Interviewer: The target is oxidized purine nucleoside triphosphate hydrolase from Eubacteriales, possibly a single domain: MLREKLFTLCIITNENRVLLQLRKKPPFAGKWNAPGGKVEVNEDLYQACIREVYEETGIILISPNLVSIVDFENTDVLTRIYVFHAEEYSGVPIQYSEEGKLEWFPINNLDKHKTDFAIGLDWLINLANKKTNKVIEMVF

The starting design is a 70-residue minibinder: MIKFEDLPEETRKKALDFPSEYPDIFGDPTKIEAGEEEIAGQKFVEVTFEPRKKDDGEKAKLRLYLLKEN

In silico complex, binder last:
Amino acid sequence: MLREKLFTLCIITNENRVLLQLRKKPPFAGKWNAPGGKVEVNEDLYQACIREVYEETGIILISPNLVSIVDFENTDVLTRIYVFHAEEYSGVPIQYSEEGKLEWFPINNLDKHKTDFAIGLDWLINLANKKTNKVIEMVF
Amino acid sequence: MIKFEDLPEETRKKALDFPSEYPDIFGDPTKIEAGEEEIAGQKFVEVTFEPRKKDDGEKAKLRLYLLKEN
């Protein structure tokens, strides 16, 4: 019987930058990840996303969108990550929190930081960003 | 039921990139299944990568949900 762990993760973008957090705690201690956390019992997914981002960054998301889901299943545990993308928010992210340091990363240089990122983070950022920036790779 | 091979090329390439970056976790999955699912009012393509049972060590099963752009 698999134990289920449900998490939110929010790719927050602004002007071709993404807000990431240097994690202090396992999993991914010492790695950059997007803000997020556990979905509480009977909690709405969108409210969980908004709550976790507020707790970790001090900003209030406006209309986050569910853009992907990633499931990892090993021996006894199914981990499900609901991945959100947000471009609108109020407030200014705090620089330091109990969960770790926050920084804006330029999206066009993600591959230079790949070993510093949580598993799949660059994949998720690129997935979310393509919806927003509609870069036409074969323009011209 | 849909087949992975029938997905758009861009969708297939995107889905394959994830497990290939982490072979120590996902192994060399040889069974790739596709589906469709609606979650939270949005339609997704679902891609499942099954690990080989005979590989050394414990490998994780991966499932990715990619938005259907309609």
């Amino acid at each position: 019987m698999l134990r289920e762990k449900l998490f939110t993760l929010c790719i927050i973008t602004n002007e071709n930058r993404v807000l990431l957090q240097l994690r202090k705690k396992p999993p991914f201690a010492g790695k950059w990840n997007a803000p997020g956390g556990k979905v509480e019992v009977n909690e709405d997914l969108y409210q969980a996303c908004i709550r976790e981002v507020y707790e970790e960054t001090g900003i209030i998301l406006i209309s986050p969108n569910l853009v992907s889901i990633v499931d990892f299943e090993n021996t006894d545990v199914l981990t499900r990550i609901y991945v959100f993308h947000a471009e609108e928010y109020s407030g200014v992210p705090i620089q330091y929190s109990e969960e770790g340091k926050l920084e804006w990363f330029p999206i066009n240089n993600l591959d230079k930081h790949k070993t510093d990122f949580a598993i799949g983070l660059d994949w998720l950022i690129n997935l979310a960003n393509k919806k927003t920036n509609k870069v036409i790779e074969m323009v011209f | 039921m849909i087949k992975f091979e029938d997905l758009p090329e861009e969708t297939r390439k995107k889905a394959l990139d994830f497990p290939s970056e982490y072979p120590d976790i996902f192994g060399d999955p040889t069974k790739i299944e596709a589906g469709e699912e609606e979650i939270a009012g949005q339609k997704f393509v679902e891609v499942t990568f099954e690990p080989r049972k005979k590989d050394d060590g414990e490998k994780a099963k991966l499932r990715l949900y990619l938005l259907k752009e309609n």

Where do they meet?

Designer: The binder's third strand pairs with the target's strand at I69 to E73, while its first helix and the following loop cover target I119, G120 and W123. All structures and outcomes here are model predictions, plausible but untested.

Interviewer: Each step modifies the working design, the best so far. What does the binder replacement F18P do?

Designer: F18, in the first helix, rests against target V70, F72, G120 and W123. The replacement is predicted to be severely damaging, leaving no reliable pose. Proline probably disrupts the helix while removing a ring that fills a hydrophobic hollow.

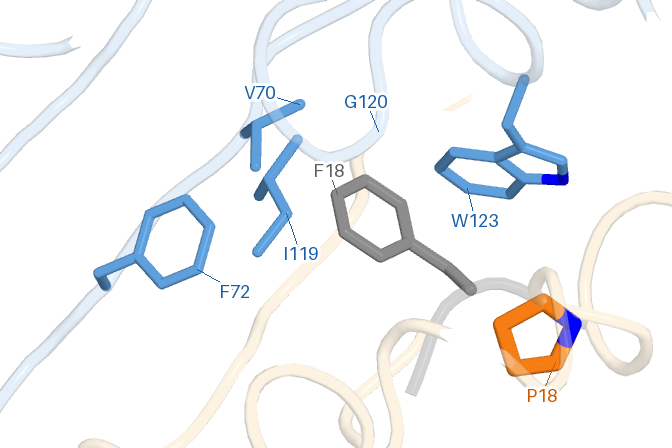
F18P near target V70, F72 and W123, with the old side chain gray, the new one orange and target residues blue. In every panel, a dashed line is a polar contact in that particular model; the discussion ignores those that don't recur across predictions.

Interviewer: And Q42W with F44S?

Designer: Both lie on the second strand, where Q42 hydrogen-bonds to the backbone of target L66 and F44 leans on that residue. This is expected to be a far weaker binder, and the model cannot place it confidently. Added bulk at 42 or lost hydrophobic cover at 44 could be responsible.

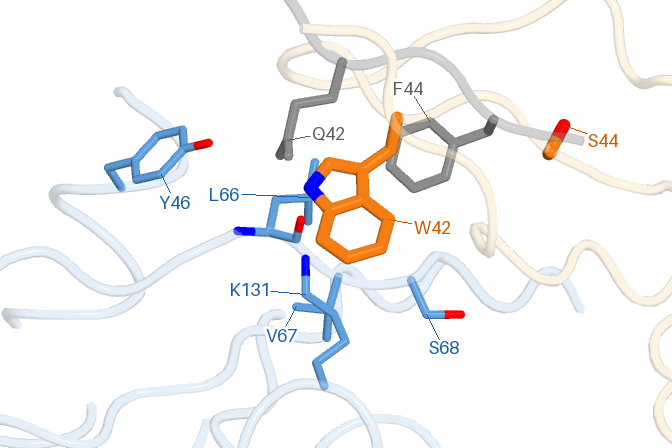
Q42W and F44S, overlaid on the earlier pose, near target L66 and V67.

Interviewer: What about K14I with L64F?

Designer: K14, in the first helix, hydrogen-bonds with target W123 and lies against it and L127. L64, on the third strand, touches target V70 and W123. Heavy damage is predicted. I14 keeps its backbone hydrogen bond but loses the side-chain one, and trades L127 for T132. F64 keeps leucine's partners, though its ring may crowd them. Either could be the cause.

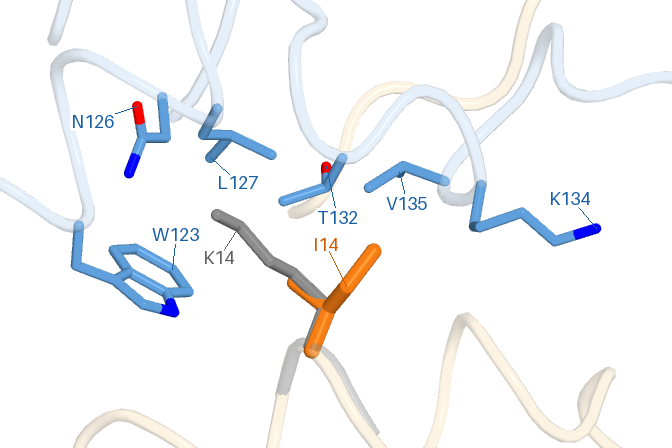
K14I near target W123, L127 and T132.

Interviewer: How does E58L fare?

Designer: E58 sits in a loop without lasting target contact. The replacement is predicted to be tolerated, with no gain. Leucine also stays clear of the target, which probably explains the indifference, although binder I25 and L66 lose some packing.

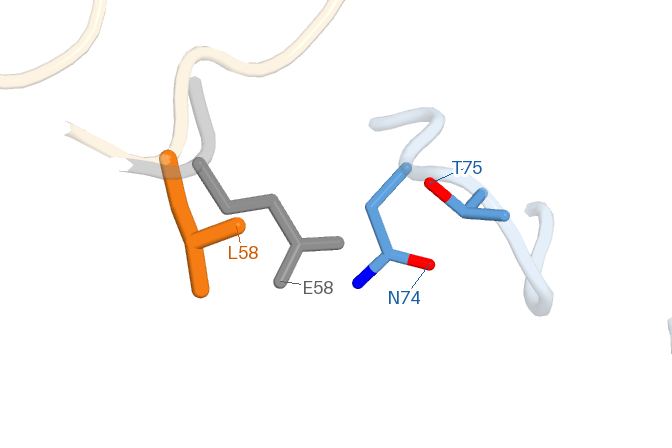
E58L near target N74 and T75.

Interviewer: What follows from F44L with L67I?

Designer: F44 covers target L66, and L67, on the third strand, meets target V67 and K131. A weaker binder is expected. L44 now touches target I136, and I67 meets K134 and V135. These new partners apparently make poor substitutes, though the two effects cannot be separated.

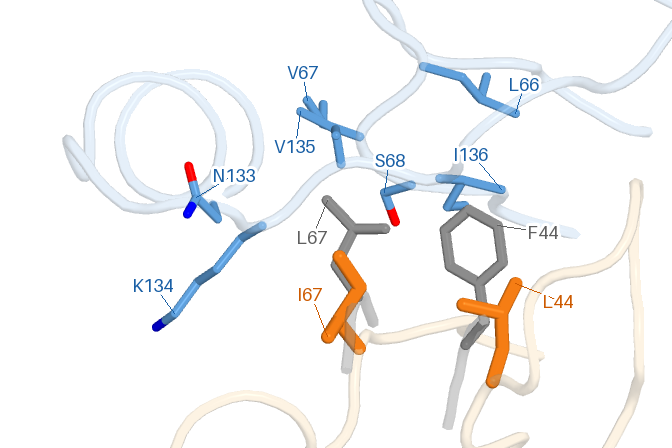
F44L and L67I near target L66, V67, K134, V135 and I136.

Interviewer: And F26V?

Designer: F26, in the loop after the first helix, sits against target F72. The prediction is strongly damaging. Valine seems too short to reach F72, and nearby binder Y22 swaps its hydrogen bond from target G120 to D122, suggesting that the ring also steadies the loop.

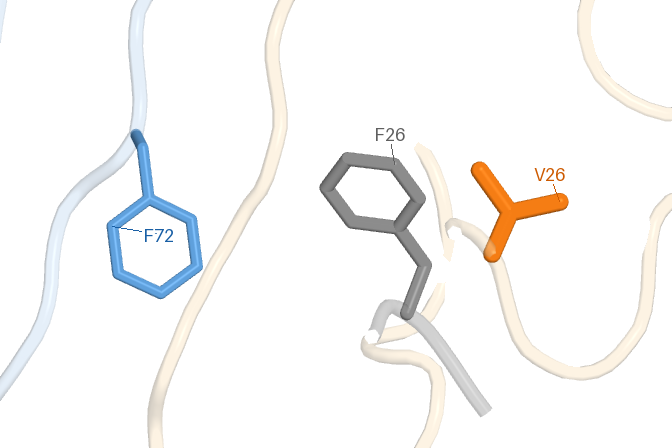
F26V beside target F72.

Interviewer: What happens with E21K?

Designer: E21, in the first helix, forms a salt bridge with target K114. The variant is expected to be a stronger binder and becomes the working design. K21 pairs with target D122 despite the like charge of K114 nearby, and binder D17 settles against W123. Removing a negative charge near D122 may matter as much as the new bridge.

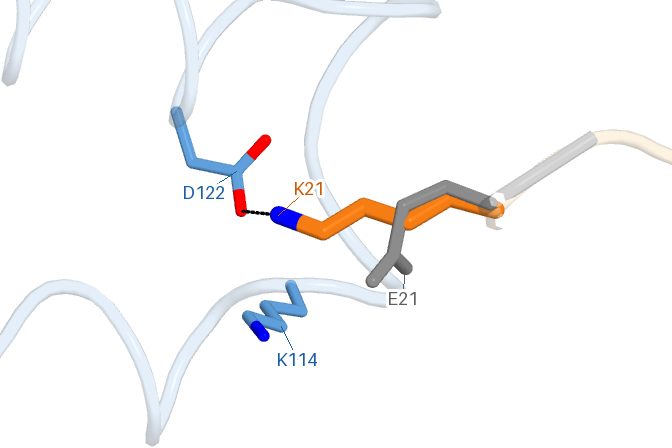
E21K near target K114 and D122.

Interviewer: And L64M?

Designer: L64 nestles against target V70 and W123. With methionine, a much weaker binder is expected. M64 only grazes target I69, the pose moves, and binder K14 loses its packing on W123 and L127. Leucine's compact, branched shape probably matters beyond simple hydrophobicity.

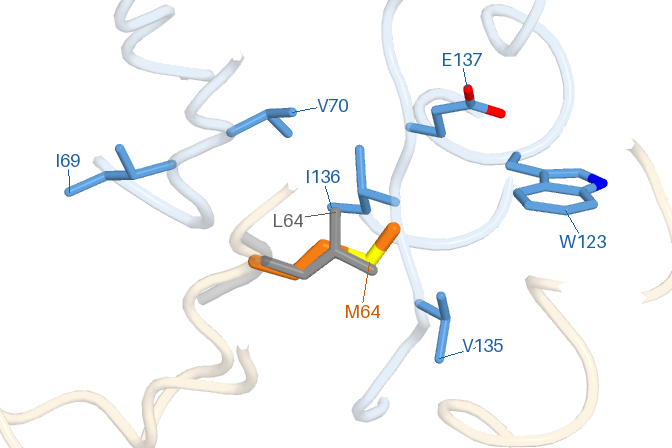
L64M near target I69, V70 and W123.

Interviewer: What does K61H do?

Designer: K61, on the third strand, pairs backbone to backbone with target E73 and lies along it. This is predicted to be very damaging. Histidine preserves the pairing but loses the packing, and binder F18 leaves target V70. A long, positive side chain plausibly suits this glutamate better than a ring.

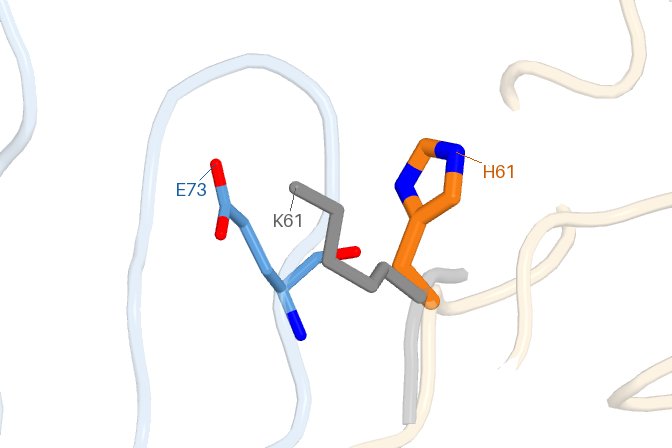
K61H beside target E73.

Interviewer: How about E10N with K21Q?

Designer: E10, in the first helix, only brushes target K134, while K21 bridges to D122. The pair is predicted to be tolerated, and the working design stands. N10 has no stable partner, Q21 hydrogen-bonds to target K114, and binder K14 loses its bond to the W123 backbone. Neither that bond nor the D122 bridge appears essential.

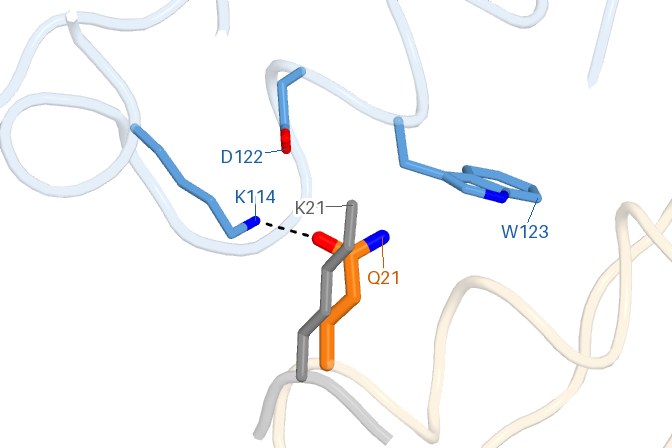
K21Q near target K114, D122 and W123.

Interviewer: And E69G?

Designer: Binder E69, in the tail, makes a salt bridge with target K134. Predicted binding is essentially unchanged. Glycine gives up the contact, so this peripheral bridge probably contributes little.

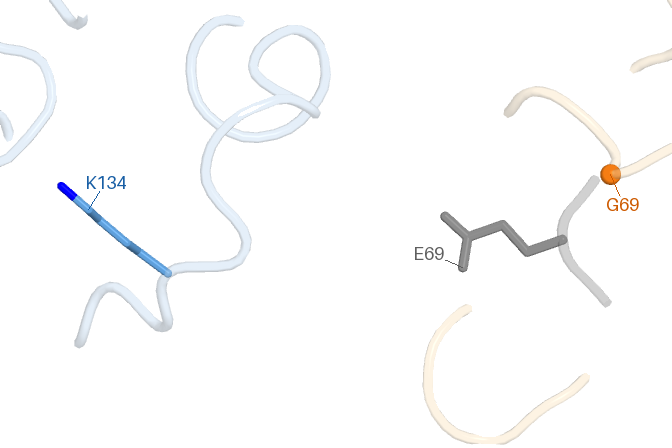
E69G near target K134.

Interviewer: What about K14A with Y22F?

Designer: K14 holds target W123 and L127. Y22, just past the first helix, covers target I119 and G120 and hydrogen-bonds to the G120 backbone. Together the replacements are predicted to be highly damaging. A14 hardly reaches W123, while F22, lacking the hydroxyl, loses G120 and lies against F72 and I119. The pose slides, and either loss could explain it.

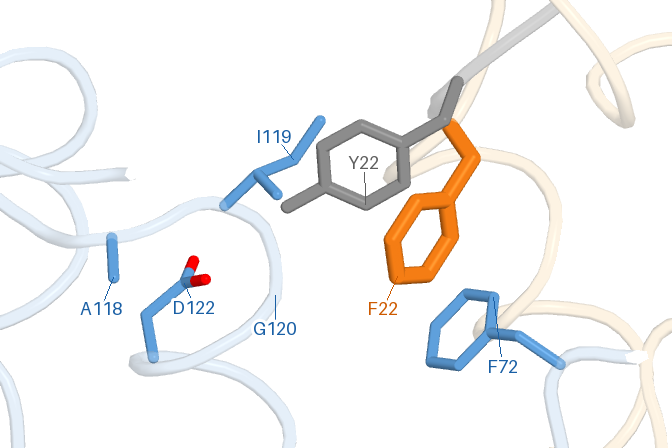
Y22F near target F72, I119 and G120.

Interviewer: And K14I with Y22K?

Designer: The same contacts with target W123, L127, I119 and G120 are involved. Expect a far weaker binder here too. I14 retains everything but the side-chain hydrogen bond, whereas K22 keeps only I119. Binder F18 also leaves G120, and I25 leaves I119. That suggests trouble around position 22, without isolating it.

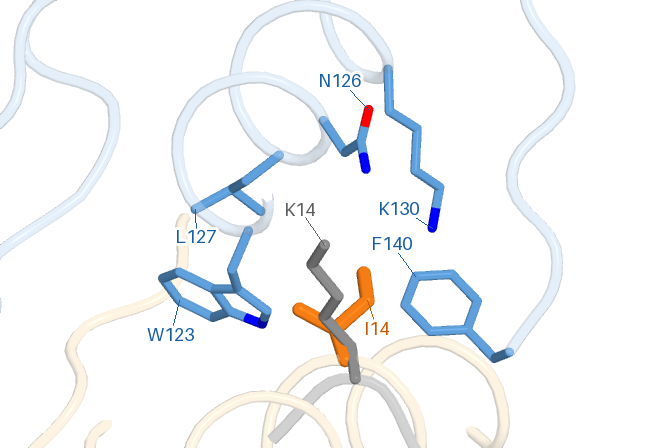
K14I near target W123 and L127.

Interviewer: What does Y22L do alone?

Designer: It replaces the tyrosine that covers target I119 and bonds to G120. The predicted damage is large. L22 touches only I119, the pose changes, and binder K14 loses its packing on W123 and L127. Every substitute at 22 loses G120, so tyrosine's reach and hydroxyl probably help anchor the binder.

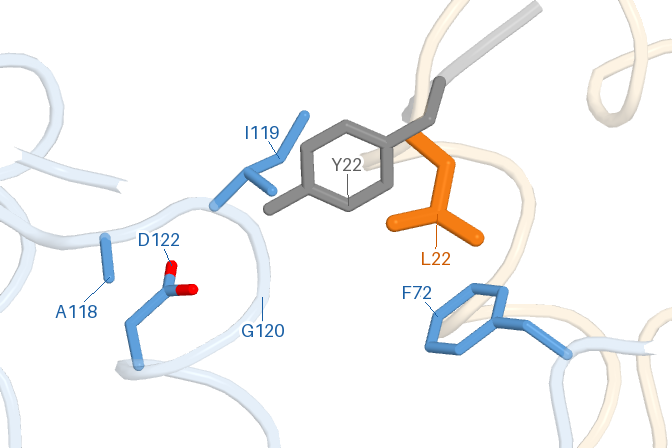
Y22L near target I119 and G120.

Interviewer: And E69Q?

Designer: This again concerns the tail's bridge to target K134. It is predicted to be tolerated, without benefit. Glutamine makes no lasting contact, which, as with glycine, suggests the bridge is dispensable.

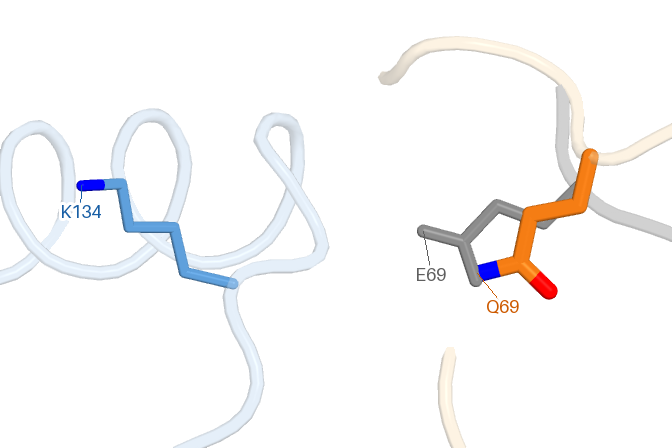
E69Q near target K134.

Interviewer: How do K61Y and L67D fare together?

Designer: K61 lies along target E73, and L67 against target V67 and K131. The result is expected to be a weaker binder. Like histidine, Y61 keeps only the backbone pairing, while D67 scarcely touches V67. A new hydrogen bond from binder Q42 to target Y46 apparently cannot offset the lost packing.

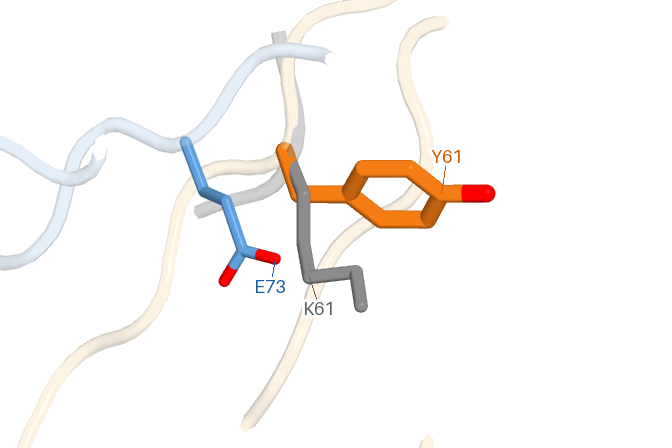
K61Y beside target E73.

Interviewer: And A60L with L67P?

Designer: A60, in the loop before the third strand, just skims target E73, and L67 touches target V67 and K131. The pair is predicted to be advantageous and joins the working design. L60 reaches target N74 and P67 rests on L127 and K131. Binder Q42 gains packing on target L66, though binder L66 loses L127. Better packing at either end of the strand could explain the gain.

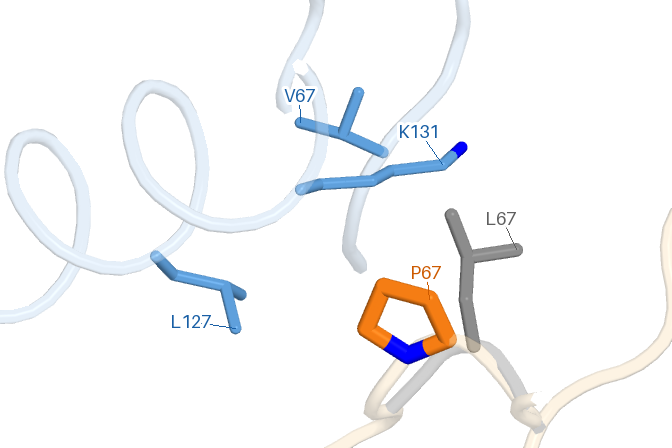
L67P near target V67, L127 and K131.

Interviewer: Which design comes out best?

Designer: The one carrying E21K, A60L and L67P, expected to be a stronger binder than the start: MIKFEDLPEETRKKALDFPSKYPDIFGDPTKIEAGEEEIAGQKFVEVTFEPRKKDDGEKLKLRLYLPKEN

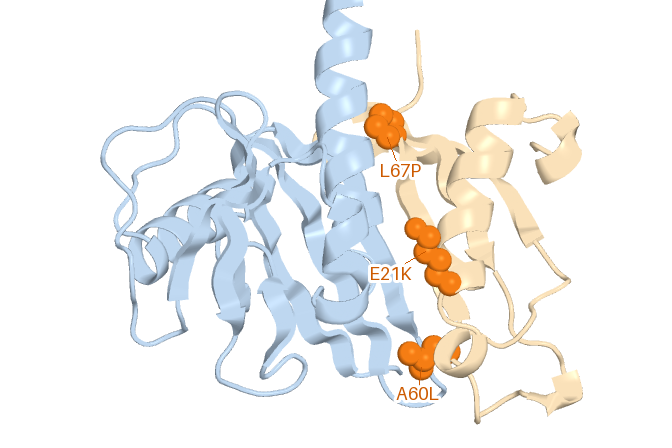
The final complex, with the target pale blue, the binder pale orange and changed side chains as orange spheres.

Interviewer: What does this target want from a binder?

Designer: The predictions favor a strand paired with target I69 to E73, with lysine at binder position 61 beside E73 and leucine at 64 against V70 and W123. They favor phenylalanine at 18 and 26 around target F72, and tyrosine at 22 reaching G120. Position 21 appears to suit lysine, or perhaps glutamine, over glutamate.

Evidence from paired replacements alone supports keeping binder K14, Q42 and F44, and combining leucine at 60 with proline at 67. Positions 58 and 69 look permissive. The predictions argue against proline at 18, rings at 61, reshaping 64, and shrinking the aromatic side chains that cover the target's hydrophobic patch.